# Design review: a minibinder against prefoldin subunit 4

The target was prefoldin subunit 4 from a flowering plant, part of a chaperone complex that assists protein folding. Its site comprised two helical stretches, one near each end of the chain, with aromatic and aliphatic side chains bordered by lysines and acidic tails.

Target sequence: MQQGGGSESEVTWEDQQNINKFSRLNNRFHELEDEIRTAKETNDNLEDASNELILSDDDVIRFQIGEVFAHIPKEEVEGRLEQMKEENVEHLKKLEEEKDSIVAQMAELKKILYGKFKDSINLEDD

Starting 90-residue binder: SLFFNVNSAGGRKVVRFMLQIMLVVAGGNPSEEELDEILEKFLEKYKNDPNFRKEVEDLLKKHPNIADDPDEFFDFLEELYIIVEKYLGQ

Structure prediction before any mutation:
Amino acid sequence: MQQGGGSESEVTWEDQQNINKFSRLNNRFHELEDEIRTAKETNDNLEDASNELILSDDDVIRFQIGEVFAHIPKEEVEGRLEQMKEENVEHLKKLEEEKDSIVAQMAELKKILYGKFKDSINLEDD
Amino acid sequence: SLFFNVNSAGGRKVVRFMLQIMLVVAGGNPSEEELDEILEKFLEKYKNDPNFRKEVEDLLKKHPNIADDPDEFFDFLEELYIIVEKYLGQ
């Protein structure tokens, strides 16, 4: 049933598309916040591991794998940690860039949806 | 006035649109039937429960710039969801 068709207070197909897009962006924004928090924790953990390695007196780092010890040169562990830090920083940068883009798109949609709401109030208040 | 005339057909449509956006901000995706159902529950509670009405009206007073500021409108909706869940969500 079509009620009030064409009035400023009706939710149009365009309004519904804007609402759907806002919903998708809002969900992705919250996912990104979680992903960014995790990436920052990873960065902190890698920094801690690097600091512990700096304090070690050994030239070889021992790892226990079941009943066997694996021995890896300290310099190789340092190199692996640095590479992991660099990759994580690049990952975090991409996440922050996506977040900024989403924030800008959501800000524009907020203005559009608010404008629809404000127009609807004005029609009722008068 | 920022307050709606909940007894007019136009006022009910404004409240319906407001509730739709509120639910989407909270992460929902209501069907038309679900939206109609929550609209009727909201309007019934607003009319008949003075505590619910007081909380909604106090929230509106907390957000005096809702008519001029989109961010305040969305902040209001986030807080309104908490009130709606408190009174209608069980």

All structures and binding effects described here were predicted by computation, and none was measured experimentally. Each variant was built on and compared with the template, meaning the best design up to that point. Residues belong to the binder unless marked as the target's.

## Helix 1 and the loop into helix 4

The first variant combined Phe17→Tyr, Glu32→Tyr and Pro70→Leu. Phe17 had rested against target Val11, Lys116 and Phe117, Glu32 had grazed target Gln16, and Pro70 had leaned on target Tyr114. The bottom line was far poorer predicted binding. No reliable pose emerged, and the loss could not be assigned to one substitution.

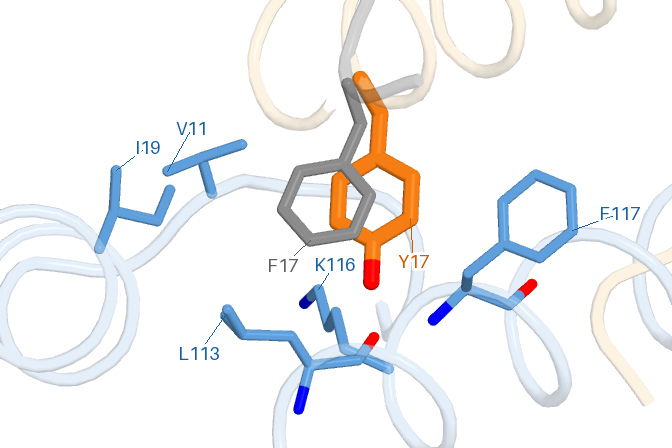
Phe17→Tyr overlaid on the template's pose, with the old side chain gray, the new one orange, and target residues including Val11, Lys116 and Phe117 blue. Dashes in these pictures mark polar contacts in a single prediction; the discussion ignores those that don't recur across predictions.

Next came Ser1→Asn, Val24→Tyr, Asp68→Met and Phe73→Leu. Ser1 had brushed target Ile121 and Asp125, Val24 had met target Ser23, Asp68's backbone had hydrogen-bonded to target Tyr114, and Phe73 had covered target Tyr114 and Phe117. This variant was predicted to bind far less tightly than the template. It had no dependable placement to explain why.

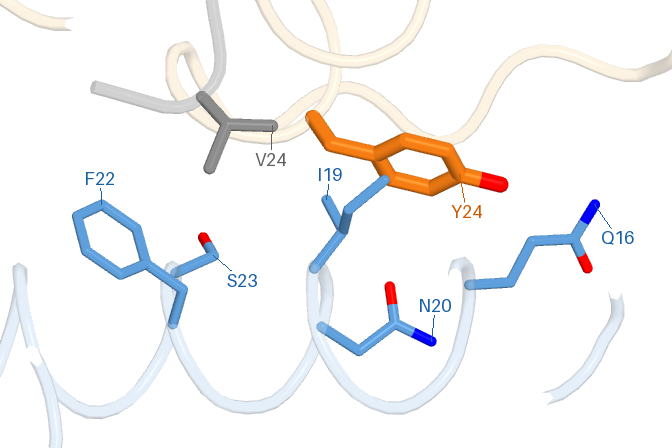
Val24→Tyr near target Ile19, Phe22 and Ser23.

Val25→Met changed a helix 1 residue that lay against target Phe22 and made a backbone hydrogen bond to target Asn26. With it introduced, the computed verdict was improvement, and the variant became the template. Met25 kept both contacts, while Phe74 lost target Leu113. The longer, flexible side chain may have fitted the target's Phe22 ring better, though no new contact accounted for the gain.

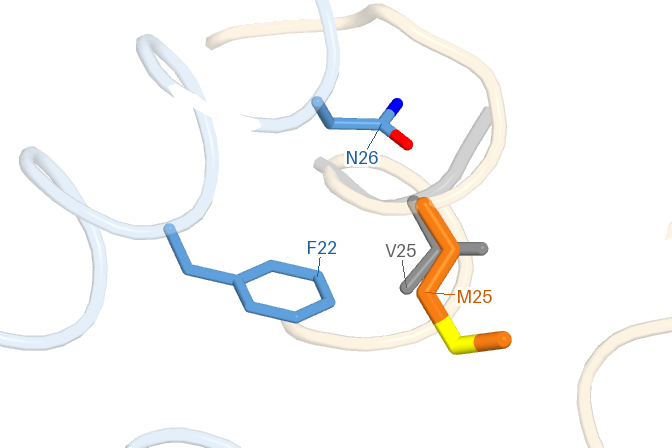
Val25→Met beside target Phe22 and Asn26.

Phe17→Tyr, Ile21→Leu and Asp68→Asn were made together. Phe17 had contacted target Val11, Lys116 and Phe117, Ile21 had sat against target Ile19 and Leu113, and Asp68's backbone had bonded to target Tyr114. They rendered the modelled binder stickier, and all three were carried forward. Those contacts persisted, with new hydrogen bonds from Tyr17 to the backbone of target Leu113 and from Asn68 to target Lys118. Val24 traded target Phe22 for Ile19. The added bonds plausibly helped, but no substitution was isolated.

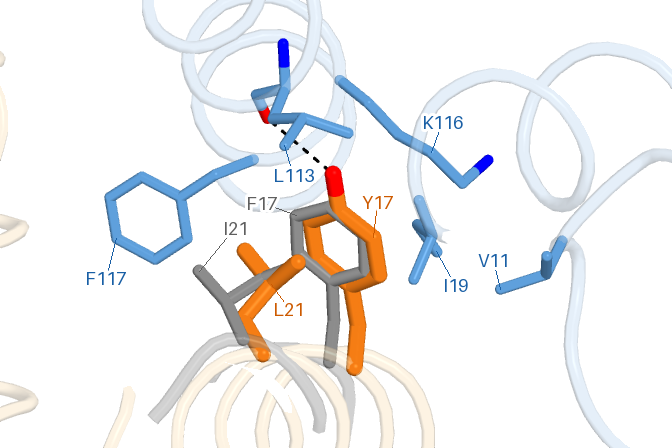
Phe17→Tyr and Ile21→Leu among target Val11, Ile19, Leu113, Lys116 and Phe117.

## Around target Tyr114 and Glu124

Pro70→Ile replaced the helix 4 proline resting on target Tyr114. The complex was predicted to hold together far less tightly than the template's, and its geometry was uncertain. In this background, proline's rigid ring may have helped position the preceding loop.

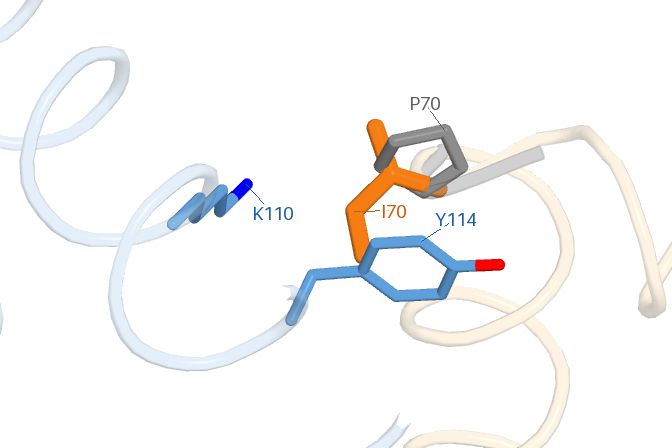
Pro70→Ile on the template's pose, near target Lys110 and Tyr114.

Gly11→His added a side chain where helix 1's backbone hydrogen-bonded to target Glu124. On balance, predicted binding was unaffected, and the template stayed. His11 only skimmed that glutamate, Ser8 lost its bond to it, and Val14 lost target Ile121, suggesting that these peripheral contacts were dispensable here.

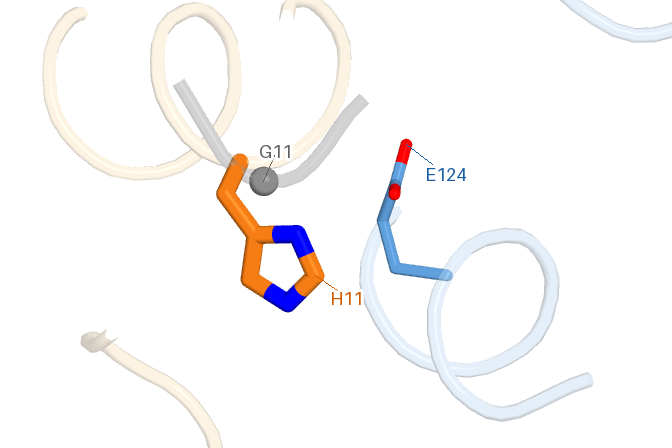
Gly11→His beside target Glu124.

Asn5→Tyr, Tyr17→Gln, Glu32→Thr and Pro70→Tyr followed. Asn5 had lightly touched target Glu124 and Asp126, as Glu32 had target Gln16. Tyr17 had engaged target Val11, Leu113, Lys116 and Phe117, and Pro70 target Tyr114. The variant's expected affinity fell far below the template's, with no trustworthy pose. Removing the ring at 17 was one plausible cause, and replacing the proline another.

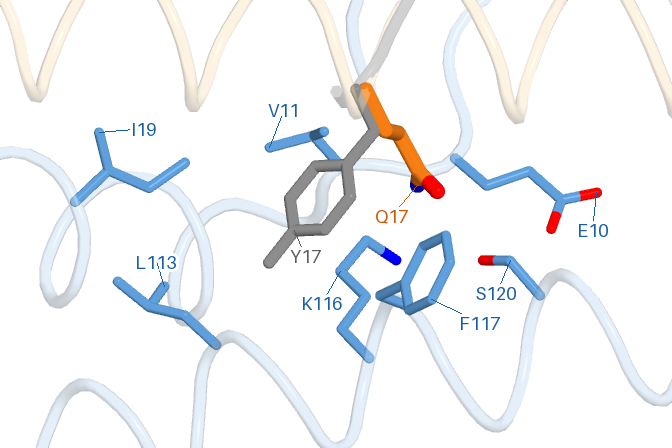
Tyr17→Gln on the template's pose, among target Val11, Leu113, Lys116 and Phe117.

Leu2→Met, Ile66→Val and Ala67→Tyr all lay in loops. Leu2 had grazed target Ile121, while the backbones of Ile66 and Ala67 had bonded to target Tyr114, the latter also to target Lys118. The predicted verdict was essentially no change, and none was kept. Met2 made no steady contact, Tyr67 gained target Ile121 as Val14 lost it, and Val24 returned from target Ile19 to Phe22. The loop's hydrogen bonds survived, probably because they used backbone atoms.

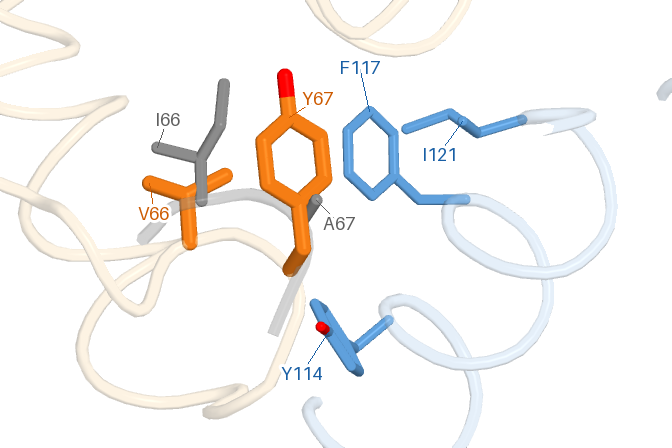
Ala67→Tyr and Ile66→Val near target Tyr114, Phe117 and Ile121.

Gly10→Arg and Arg12→Gln accompanied Pro70→Ile. Gly10 had just reached target Glu124, Arg12 had no lasting target contact, and Pro70 had met target Tyr114. The set left the modelled binder much less sticky. No clear pose formed, as with Pro70→Ile alone, so the other two substitutions apparently did not compensate.

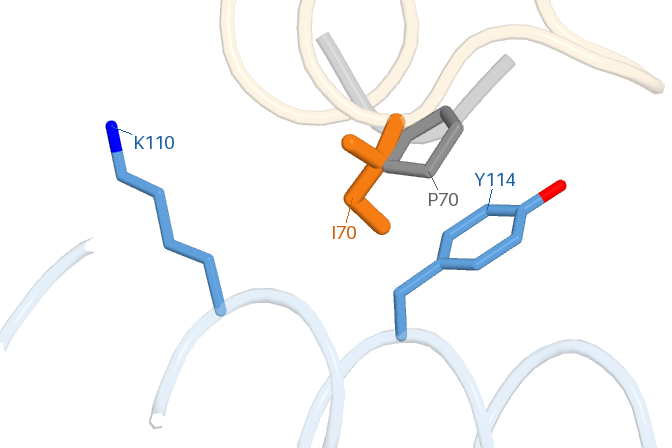
Pro70→Ile superimposed on the template's pose, with target Lys110 and Tyr114.

Another variant carried Arg16→His, Gln20→Phe, Asp69→Phe and Phe74→Asp. Arg16 had brushed target Ser9, Gln20 had hydrogen-bonded to target Gln16, Asp69's backbone had bonded to target Tyr114, and Phe74 had lain against target Lys110. The computed complex was far weaker than the template's and lacked a reliable arrangement. Losing the Gln20 amide or putting a charge in place of the Phe74 ring could have contributed.

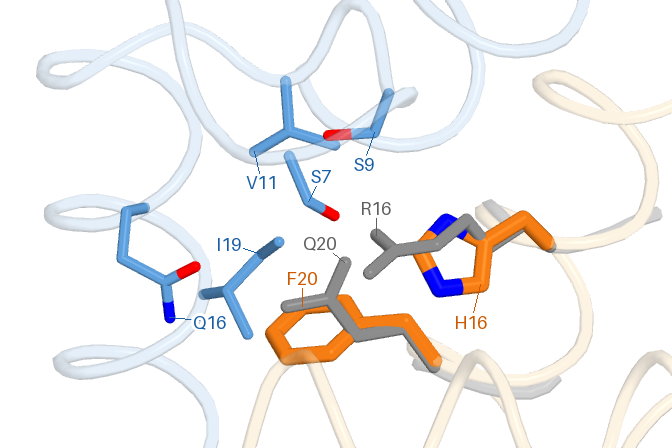
Gln20→Phe and Arg16→His on the template's pose, near target Ser9, Gln16 and Ile19.

## The charged rim

Leu2→Asn and Lys13→Ser were combined with Pro70→Ile. Leu2 had skimmed target Ile121, Lys13 had formed a salt bridge with target Glu10, and Pro70 had contacted target Tyr114. The upshot was far poorer predicted binding. Without a credible pose, any cost of removing the salt bridge could not be separated from that of replacing the proline.

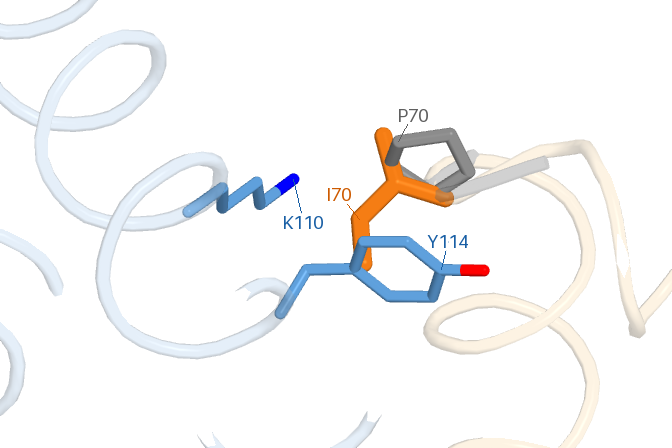
Pro70→Ile laid onto the template's pose, beside target Lys110 and Tyr114.

Ser8→Arg, Gly27→His and Asp69→Ile altered three loops. Ser8 had hydrogen-bonded to target Glu124, Gly27 had grazed target Asn27, and Asp69's backbone had bonded to target Tyr114. This variant was predicted to bind much less tightly than the template. Its placement was unresolved, although glycine and aspartate often support turns, so distorted loops were a possibility.

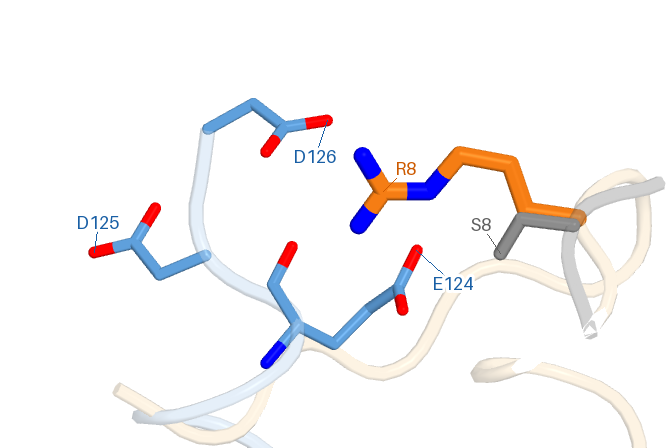
Ser8→Arg on the template's pose, near target Glu124, Asp125 and Asp126.

Lys13→Glu, Val14→Glu, Gly28→Glu and Asn68→Asp each added negative charge. Lys13 had paired with target Glu10, Val14 had nestled against target Phe117, Ser120 and Ile121, Gly28 had brushed target Ser23, and Asn68 had bonded to target Tyr114 and Lys118. The computed verdict was severe impairment. The binder moved: Glu14 met target Arg62, Glu28's backbone bonded to target Asn45, and Glu13 and Asp68 had no steady partners. Repulsion from target Glu10 and a charge at a hydrophobic contact probably disfavored the original site.

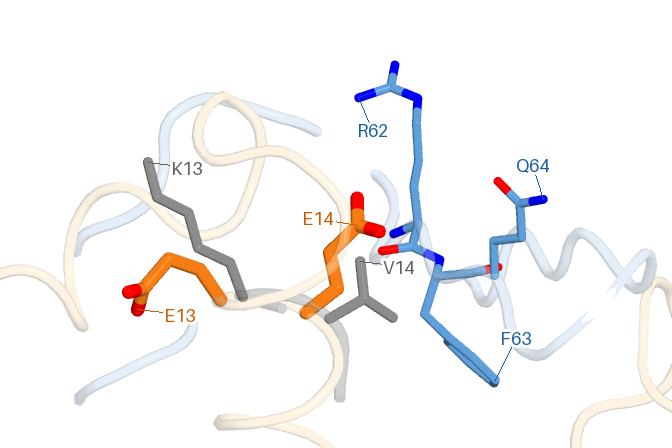
Val14→Glu and Lys13→Glu with target Arg62, Phe63 and Gln64, the old binder laid onto the new pose.

Gly10→Arg, Lys13→Ser, Pro70→Ile and Asp75→Lys came next. Gly10 had grazed target Glu124, Lys13 had paired with target Glu10, Pro70 had leaned on target Tyr114, and Asp75 had no steady target contact. Together they made the modelled binder stickier, giving a new template. Arg10 hydrogen-bonded to the backbone of target Leu123, and Ile70 spread across target Lys110, Lys111 and Tyr114. Ser13 only skimmed target Glu10, and Lys75 found no lasting partner. Val24 exchanged target Ile19 for Phe22, while Ser8 and Ala67 lost their bonds to target Glu124 and Lys118, respectively.

Broader packing by Ile70 may have helped, but it had fared badly alone and in variants containing either Arg10 or Ser13. Its success here presumably depended on their combination, on Lys75, or on the absence of the other earlier substitutions. The contacts did not settle which.

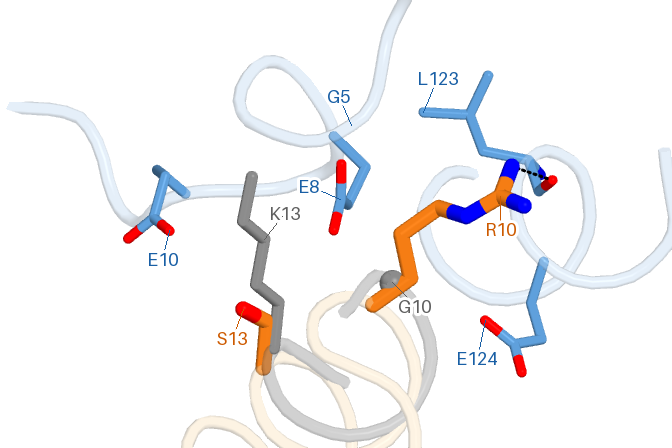
Lys13→Ser and Gly10→Arg near target Glu8, Glu10, Leu123 and Glu124.

## The central packing and the binder's N-terminal end

Phe3→Tyr, Leu21→Phe, Glu32→Leu and Phe73→Gln were tried together. Phe3 had no steady target contact and Glu32 had grazed target Gln16, whereas Leu21 had pressed against target Ile19 and Leu113, and Phe73 against target Tyr114 and Phe117. The predicted complex was far looser than the template's, with no dependable pose. Crowding at 21 or lost aromatic packing at 73 could explain this.

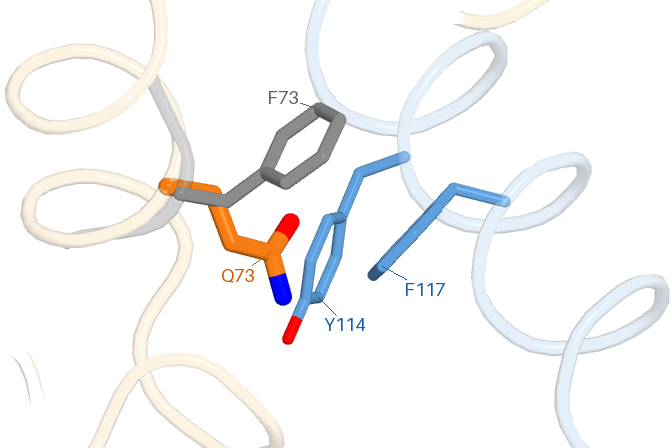
Phe73→Gln on the template's pose, beside target Tyr114 and Phe117.

Phe3→Trp, Val24→Leu and Glu32→Arg followed. Phe3 had lacked a target partner, Val24 had rested on target Phe22 and Ser23, and Glu32 had brushed target Gln16. The bottom line was much poorer predicted binding. The binder relocated, with Trp3 against target Arg62, Phe63, Phe69 and His71, Leu24 against target Asn45, and Arg32 unengaged. Tryptophan may have favored a competing patch, or leucine may have fitted the original site poorly.

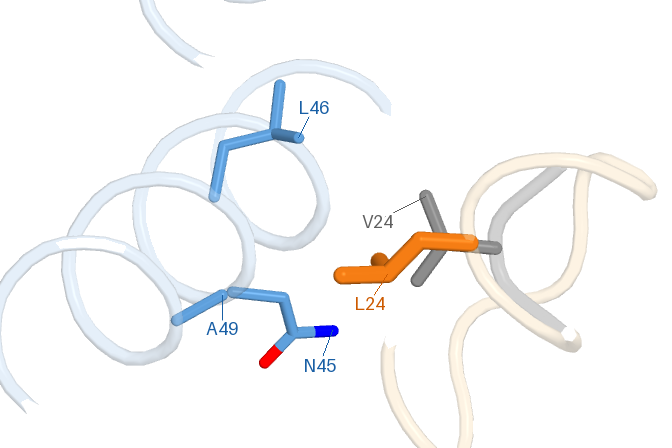
Val24→Leu with target Asn45, Leu46 and Ala49, the old binder laid onto the new pose.

Phe3→Leu, Phe4→Pro, Ser8→Ala and Ala9→Ser reworked the binder's N-terminal end. Neither phenylalanine had steadily touched the target in this template, while Ser8 had skimmed target Glu124, and Ala9 target Gly5 and Glu8. The variant was predicted to bind far less tightly, and no reliable pose emerged. Such sparse contacts did not explain the loss, so this segment perhaps supported the binder's own fold.

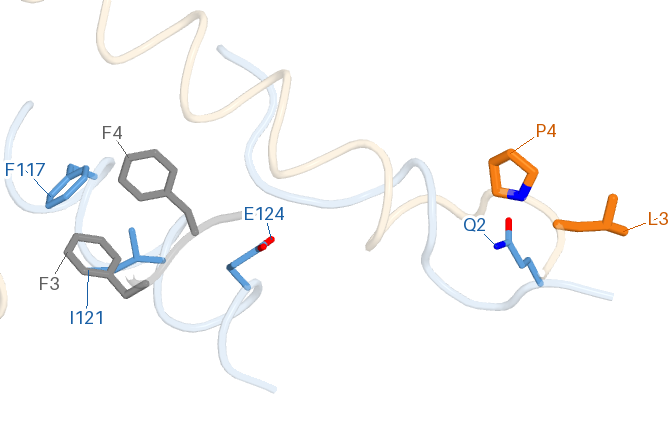
Phe3→Leu and Phe4→Pro on the template's pose, with target Gln2, Phe117, Ile121 and Glu124.

Arg10→Val replaced the helix 1 side chain that hydrogen-bonded to the backbone of target Leu123. With valine introduced, the computed verdict was about no change, and Arg10 stayed. Val10 lay against target Leu123 and Glu124, and Ser13 gained target Ser9, so packing seemingly offset the lost bond.

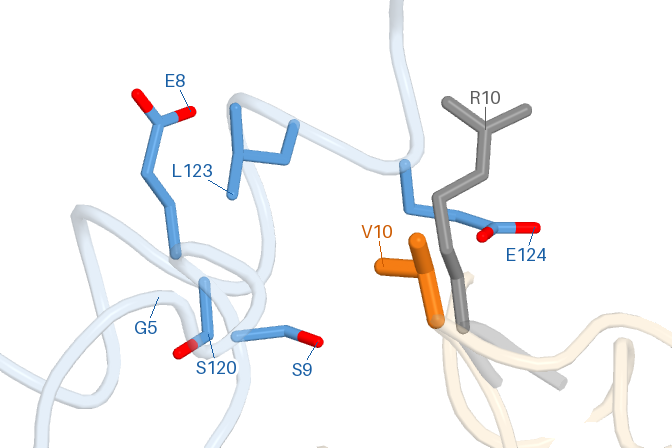
Arg10→Val near target Ser9, Leu123 and Glu124.

Arg10→Glu reversed the charge of that same partner of target Leu123. It rendered the modelled binder far less sticky, with no convincing pose. Since glycine and valine were both tolerated here, repulsion from nearby acids such as target Glu124 was likelier than a need for positive charge.

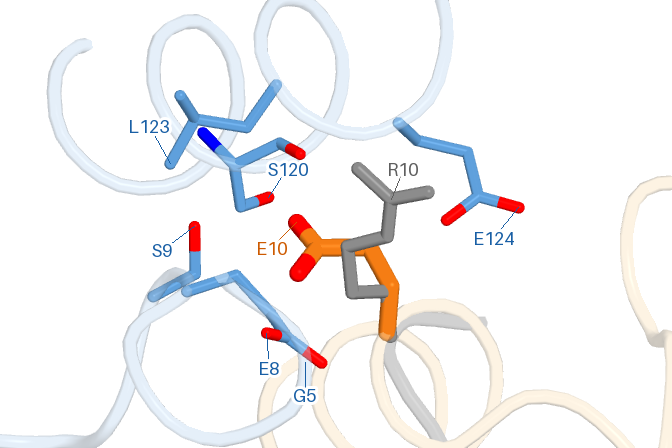
Arg10→Glu on the template's pose, near target Glu8, Leu123 and Glu124.

## The interface as a whole

The best design carried Gly10→Arg, Lys13→Ser, Phe17→Tyr, Ile21→Leu, Val25→Met, Asp68→Asn, Pro70→Ile and Asp75→Lys. It was predicted to bind far better than the starting binder, through a confidently modelled interface.

Final sequence: SLFFNVNSARGRSVVRYMLQLMLVMAGGNPSEEELDEILEKFLEKYKNDPNFRKEVEDLLKKHPNIANDIDEFFKFLEELYIIVEKYLGQ

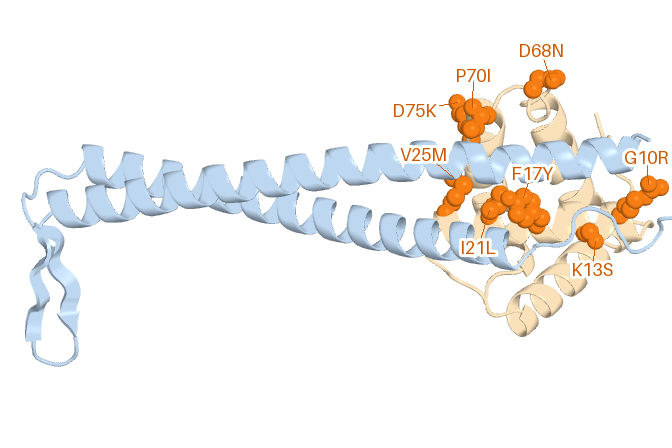
The final complex, with the target pale blue, the binder pale orange and side chains that differ from the start as orange spheres.

The predictions favored a largely hydrophobic face on helix 1: Val14 and Met18 against target Phe117, Leu21 against target Ile19 and Leu113, and Val24 and Met25 against target Phe22. Met25 was the only gain shown in isolation. Tyr17 and Gln20 combined packing with hydrogen bonds, to the backbone of target Leu113 and to target Gln16. Target Tyr114 was held by the backbone of loop 66–69 and by Ile70 and aromatic Phe73, with Phe74 alongside on target Lys110.

Position 10 suited arginine or valine but not glutamate, and the salt bridge from position 13 was not essential. The predictions argued against adding acids early in helix 1, and against replacing Pro70 without the accompanying substitutions. Variants that put polar side chains in place of the rings at 17, 73 or 74, enlarged Val24 or altered Phe3 also had much weaker predicted binding, though each carried other substitutions too.